Reading a nanobody interface on a Synechococcus DUF3764 protein

The nanobody covers a patch on a DUF3764 domain-containing protein from an unclassified Synechococcus. The patch joins the target's N-terminal stretch, one side of a helix and a nearby proline, mixing small hydrophobic side chains with charged ones. All structures and binding outcomes here are computed, and none is measured in the lab.

Target sequence: MSVLVMTVTTVITLKINVPFSEWVKSFDSDLGAQRHAEFGIKPLYRGVSKADRSKIVVIHQAPEGAADAFIQKYGEWISSHGVDLSTAEVGEWLEE

Starting nanobody: EVQLVESGGGLVQAGGSLRLSCVASGITDSNQFMAWYRQPPGNERDWVATIVDEVTFYADSVKGRFTVSRDNAKNTLYLQMNSLEPEDTATYYCWDIRRGIWGQGTLVTVSS

Numbering runs sequentially along each chain and follows no antibody scheme. At the start, the binder's CDR1 and CDR2 loops meet the target's N-terminal stretch and Pro63, while framework residues Tyr37 and Trp47 lie against the target's Glu38. Every substitution is in the binder, and each variant is compared with the reference, the best design so far.

With phenylalanine 33 to leucine in place, predicted binding falls. The CDR1 ring rests against the target's Phe39, Pro63 and Ala66, whereas leucine reaches only Pro63, and the binder's Asp53 also loses hold of the target's Val5. Leucine is probably too small to span this hydrophobic surface. Phe33 stays.

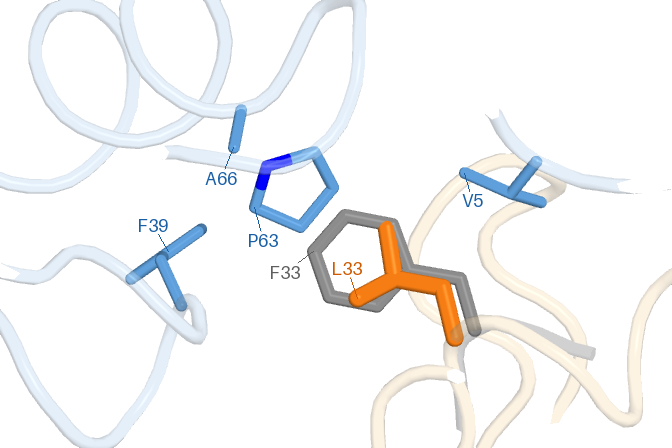
Phenylalanine 33 to leucine beside target Val5, Phe39, Pro63 and Ala66, with the old side chain gray, the new one orange and target residues blue. Only one of the repeated predictions is pictured each time, with dashes for its possible hydrogen bonds; some don't hold up in repeat predictions, and the text doesn't count them.

For aspartate 29 to tyrosine with serine 30 to glutamate, the computed binding call is essentially no change. Both original CDR1 residues graze the target's Val3. Tyrosine does no more, and although glutamate sits closer against it, that brings no evident benefit. Neither is kept.

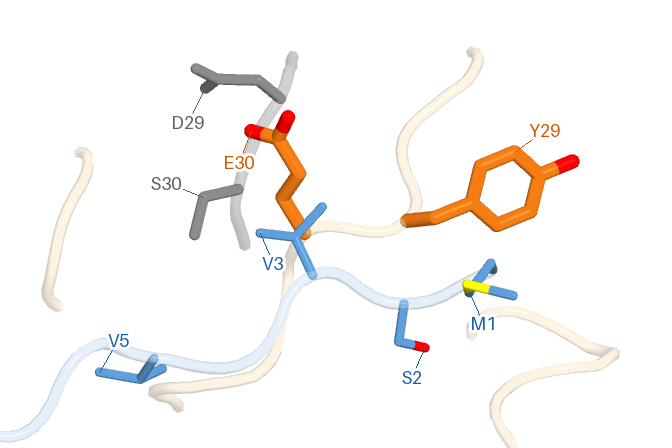
Aspartate 29 to tyrosine and serine 30 to glutamate near target Ser2, Val3 and Val5.

Together, glutamine 32 to glycine, glutamate 54 to aspartate and arginine 98 to leucine are predicted to stabilize the complex. Glycine gives up a hydrogen bond to the target's Ser2 and lies lightly against Val5. Position 54 remains out of steady contact, while Leu98 in CDR3 begins to brush the target's Glu64 and Gly65. Removing the glutamine side chain may let the chains approach more closely, but no single substitution can be credited. All three enter the reference.

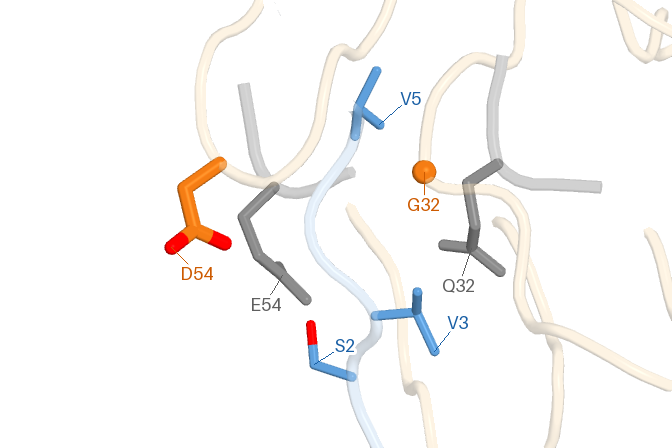
Glutamine 32 to glycine and glutamate 54 to aspartate, shown with target Ser2, Val3 and Val5.

The predicted effect of serine 30 to glutamate with glycine 32 to valine is much weaker binding. Position 30 stays against the target's Val3, and the new valine presses on Val5. However, the binder's Asp53 loses its packing on Val5, and its framework Asp60 loses a hydrogen bond to the target's Gln34. Since Glu30 was tolerated earlier, crowding at 32 is the more plausible cause. Both are dropped.

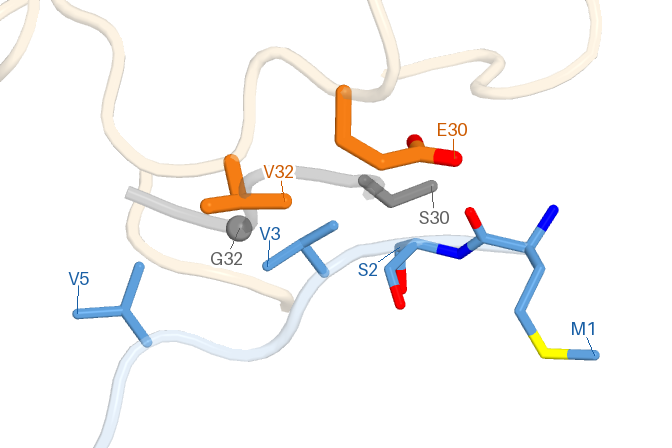
Serine 30 to glutamate and glycine 32 to valine near target Val3 and Val5.

It would seem that phenylalanine 57 to methionine leaves predicted affinity far lower. This CDR2 ring lies across the target's Ala37, Gly40 and Lys42, and methionine misses the lysine. The binder's Tyr37 gains a hydrogen bond to the target's Lys73, but Thr50 loosens from target Glu38 and Asp60 from target Gln34. A flexible chain may support this region less well than a flat ring. Phe57 stays.

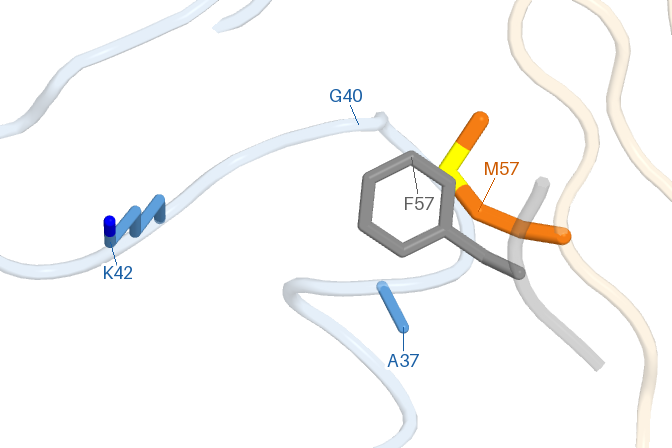
Phenylalanine 57 to methionine beside target Ala37, Gly40 and Lys42.

If alanine 59 to aspartate and isoleucine 97 to threonine are introduced, the modelled verdict for binding is impairment. Asp59 forms a hydrogen bond to the target's Gln34, but neighboring Asp60 loses its own, so one partner merely replaces another. In CDR3, Thr97 still meets the target's Phe39, with a more polar side chain that may suit the ring less. Neither is kept.

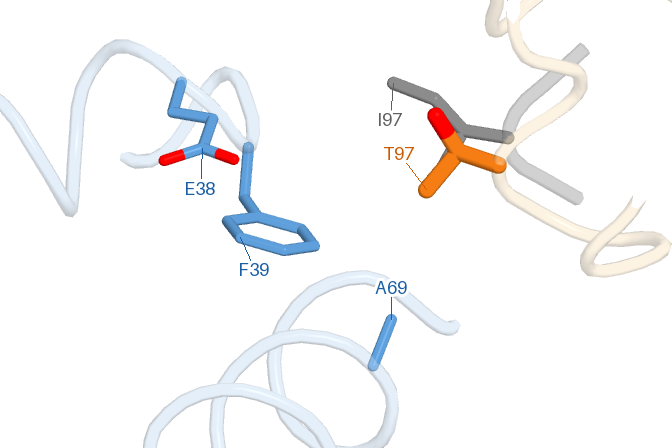
Isoleucine 97 to threonine near target Glu38, Phe39 and Ala69.

With serine 30 to valine, alanine 59 to threonine and leucine 98 to glutamate in place, predicted binding falls sharply. The original residues lie by the target's Val3, Gln34 and Glu64, respectively, but the variant has no reliable binding position from which to read new contacts. Repulsion between Glu98 and the target's Glu64 is only a possibility. The reference stands.

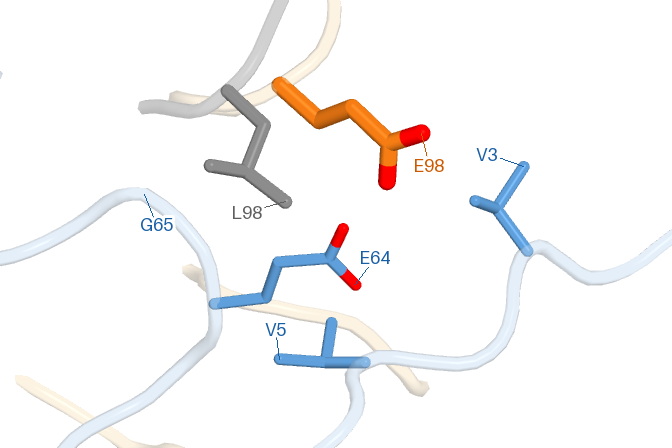
Leucine 98 to glutamate near target Glu64 and Gly65.

For serine 30 to proline with phenylalanine 33 to lysine, the computed call is a large loss. Again the nanobody cannot be placed with confidence. Lysine would bring a charge to the target's hydrophobic Phe39, Pro63 and Ala66, and proline would constrain the backbone beside Val3. Either could be responsible, and both are dropped.

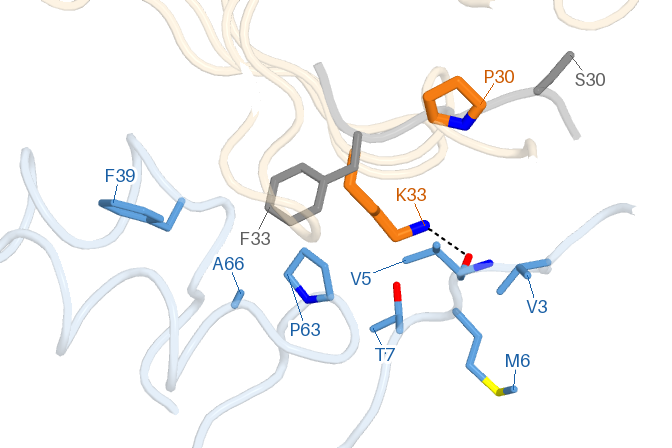
Serine 30 to proline and phenylalanine 33 to lysine, shown with target Val3, Phe39, Pro63 and Ala66.

Aspartate 53 to asparagine is predicted to stabilize the complex. Both side chains in this CDR2 position lie against the target's Leu4 and Val5, with a hydrogen bond to the Val5 backbone. Elsewhere, the binder's Trp47 and Val52 each shed some packing, so the contacts do not explain the gain. A neutral amide may simply be easier to bury than a carboxylate. Asn53 joins the reference.

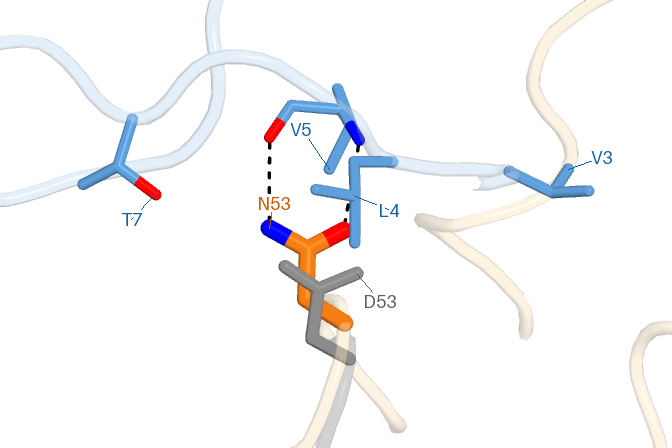
Aspartate 53 to asparagine beside target Leu4 and Val5.

The expected effect of serine 30 to isoleucine, phenylalanine 57 to alanine and alanine 59 to tyrosine is weaker predicted binding. Ser30 now hydrogen bonds to the backbone of the target's Leu4 and Val5, which isoleucine's side chain cannot do. Ala57 reaches only the target's Ala37, and Tyr59 settles against Gln34 while the binder's Asp60 loses its hydrogen bonds there. The added packing apparently cannot cover these losses. None is kept.

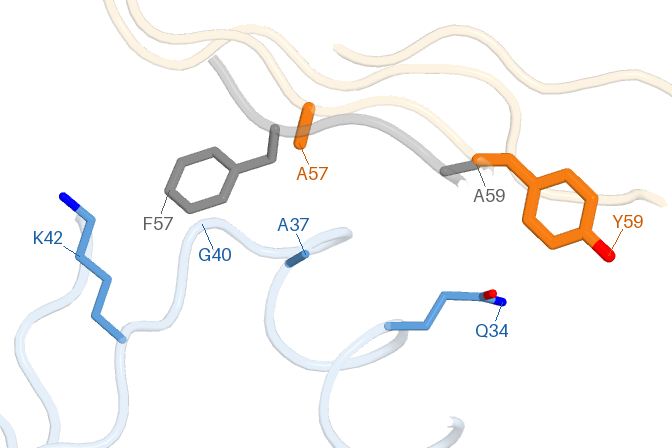
Phenylalanine 57 to alanine and alanine 59 to tyrosine near target Gln34, Ala37, Gly40 and Lys42.

It would seem that aspartate 29 to tryptophan with phenylalanine 57 to tryptophan leaves predicted affinity lower. Trp29 only skims the target's Val3, as aspartate does. Trp57 retains Ala37, Gly40 and Lys42 as target partners, yet the binder's Asp60 comes away from the target's Gln34. The larger ring might shift the binder along the helix, though its effect is not isolated. The reference stands.

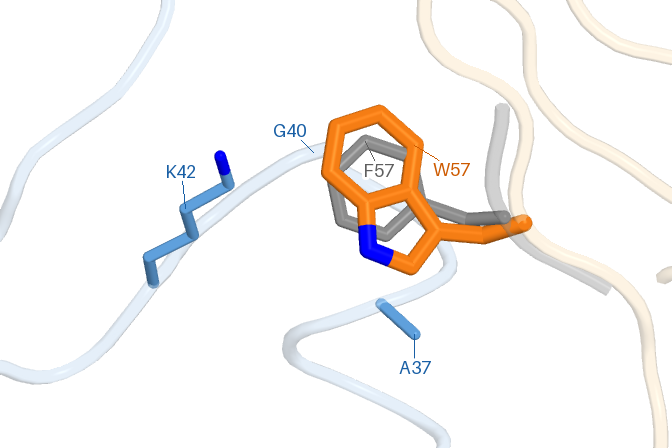
Phenylalanine 57 to tryptophan beside target Ala37, Gly40 and Lys42.

If phenylalanine 33 to isoleucine and valine 55 to tyrosine are introduced, the modelled verdict is severe impairment. Isoleucine keeps the target's Pro63 but abandons Val5, Phe39 and Ala66, echoing leucine. Tyr55 in CDR2, like valine, hardly reaches the target's Lys42. Despite some new contacts elsewhere, the binder's Asp60 also releases target Gln34. The missing ring is the natural suspect, and both are dropped.

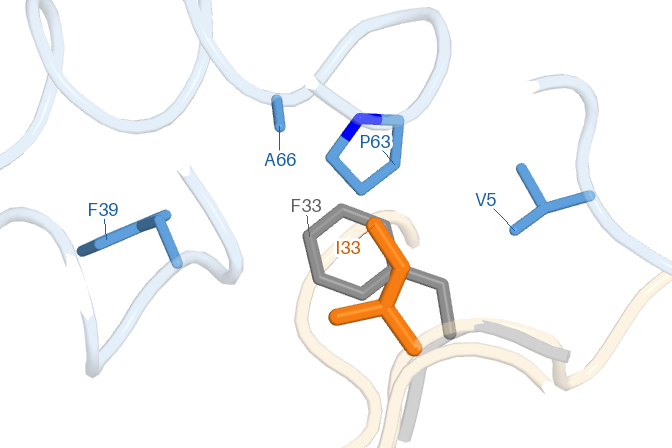
Phenylalanine 33 to isoleucine beside target Val5, Phe39, Pro63 and Ala66.

With valine 52 to isoleucine in place, predicted binding falls steeply. This CDR2 residue keeps the target's Pro63 and adds Gly40, while the binder's Asp60 loses its packing and backbone hydrogen bond with target Gln34. One extra carbon may be enough to wedge a snug interface apart, so a new contact need not be a benefit. Val52 stays.

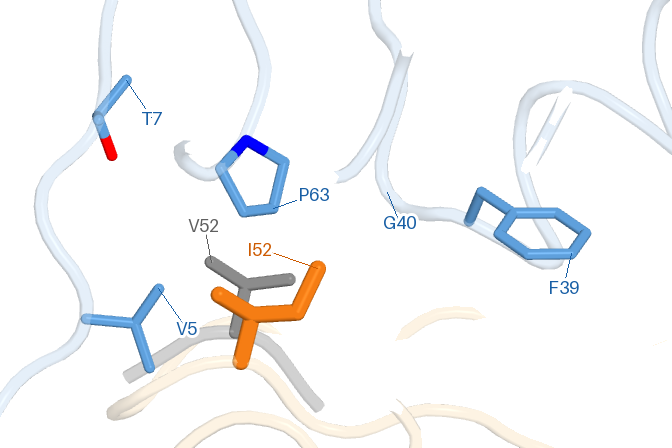
Valine 52 to isoleucine near target Gly40 and Pro63.

The computed binding call for phenylalanine 57 to histidine is a loss. Histidine holds the target's Ala37 but lets go of Gly40 and Lys42, while the binder's Asp29 moves against target Val3. A smaller, more polar ring seems to cover this surface poorly. Phe57 stays.

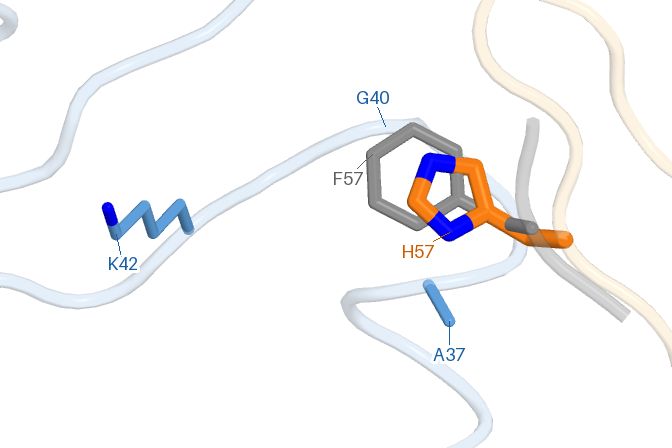
Phenylalanine 57 to histidine beside target Ala37, Gly40 and Lys42.

Together, phenylalanine 33 to alanine, phenylalanine 57 to tyrosine and alanine 59 to asparagine are predicted to destabilize the complex. Ala33 retains only a faint touch on the target's Val5, though the binder's Trp95 now meets Phe39 of the target, perhaps compensating in part. Tyr57 preserves the old ring's contacts. Asn59 stays marginal at target Gln34, from which Asp60 detaches. Blame cannot be apportioned, and none is kept.

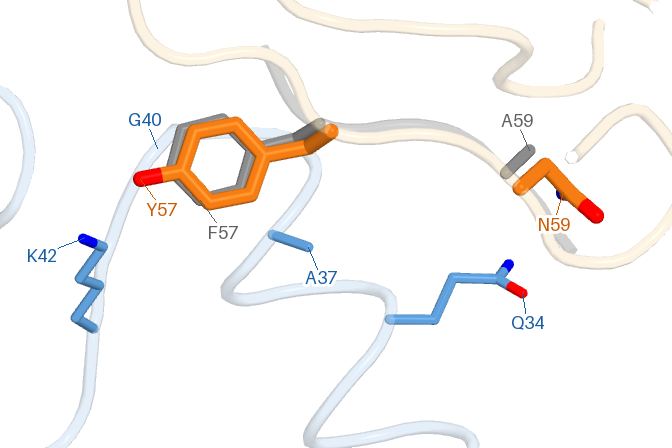
Phenylalanine 57 to tyrosine and alanine 59 to asparagine near target Gln34, Ala37, Gly40 and Lys42.

The predicted effect of threonine 28 to aspartate with valine 55 to glutamate is stronger binding. Position 28 in CDR1 has no steady contact before or after. Glu55 turns a glancing contact with the target's Lys42 into a salt bridge, as the binder's Phe57 leaves that lysine. The binder's Ser30 also gains a backbone hydrogen bond with target Val3, and Leu98 closes on target Glu64. The charge pair is the most plausible cause, although it is not tested alone. Both enter the reference.

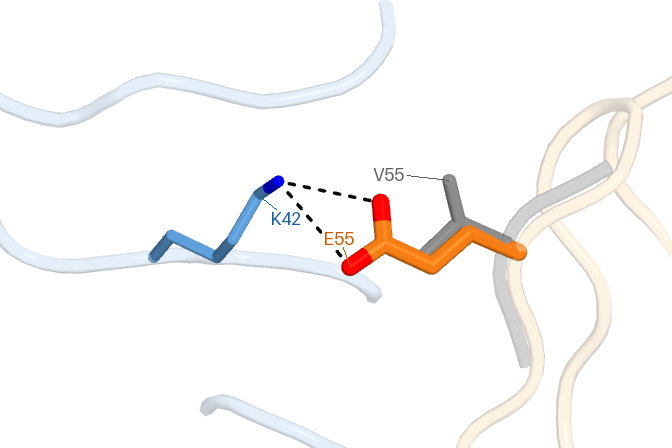
Valine 55 to glutamate beside target Lys42.

It would seem that asparagine 53 to glycine with phenylalanine 57 to arginine leaves predicted affinity much lower. Glycine forfeits the packing on the target's Leu4 and the hydrogen bond to Val5. Arginine keeps target Gly40, loses Ala37 and brings a positive charge near Lys42, which should repel it. The binder's Ser30 and Gly32 also lose their backbone pairing with target Val3. Neither is kept.

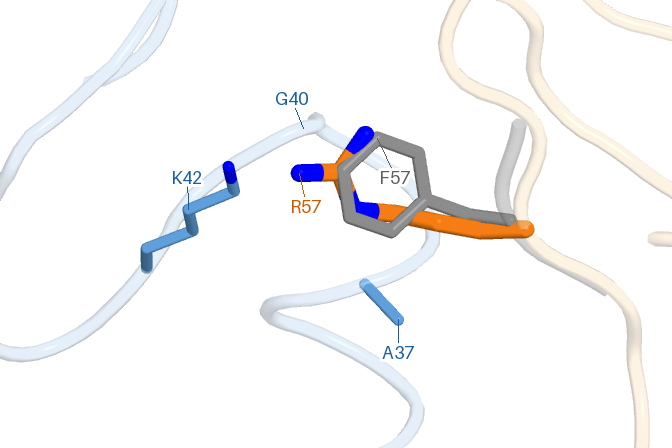
Phenylalanine 57 to arginine beside target Ala37, Gly40 and Lys42.

The best design overall carries Asp28, Gly32, Asn53, Asp54, Glu55 and Leu98. Its predicted binding is far better than the starting nanobody's, and its interface is modelled with confidence.

Final nanobody: EVQLVESGGGLVQAGGSLRLSCVASGIDDSNGFMAWYRQPPGNERDWVATIVNDETFYADSVKGRFTVSRDNAKNTLYLQMNSLEPEDTATYYCWDILRGIWGQGTLVTVSS

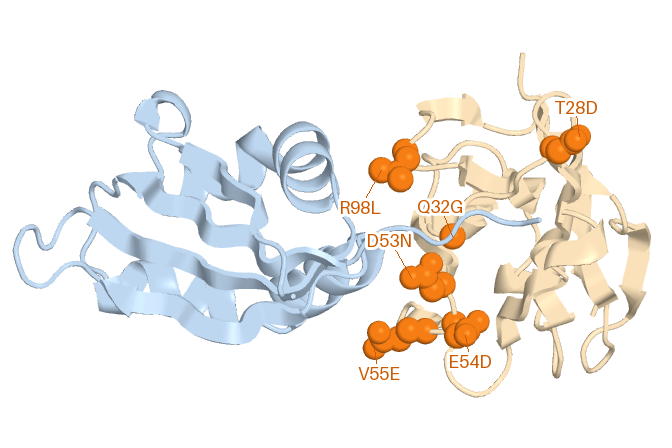
The whole final complex, with the target pale blue, the binder pale orange and side chains that differ from the start as orange spheres.

For this target, the predictions favor phenylalanine at binder position 33, spanning the target's Val5, Phe39, Pro63 and Ala66, and at 57, covering Ala37 and Gly40. Between them, binder position 52 suits a compact valine against target Pro63. The target's N-terminal stretch appears to want close backbone pairing with the binder's Ser30 and Gly32, plus a neutral hydrogen-bonding asparagine at 53. An acidic side chain at 55 complements the target's Lys42.

The predictions also favor preserving the binder's Tyr37, Trp47 and Thr50 around target Glu38, and its Asp60 on target Gln34, a contact weakened in many declining variants. They argue against replacing either phenylalanine or enlarging 52 and, more tentatively, against valine at 32, an acid at 98 near the target's Glu64, or a positive charge beside its Lys42.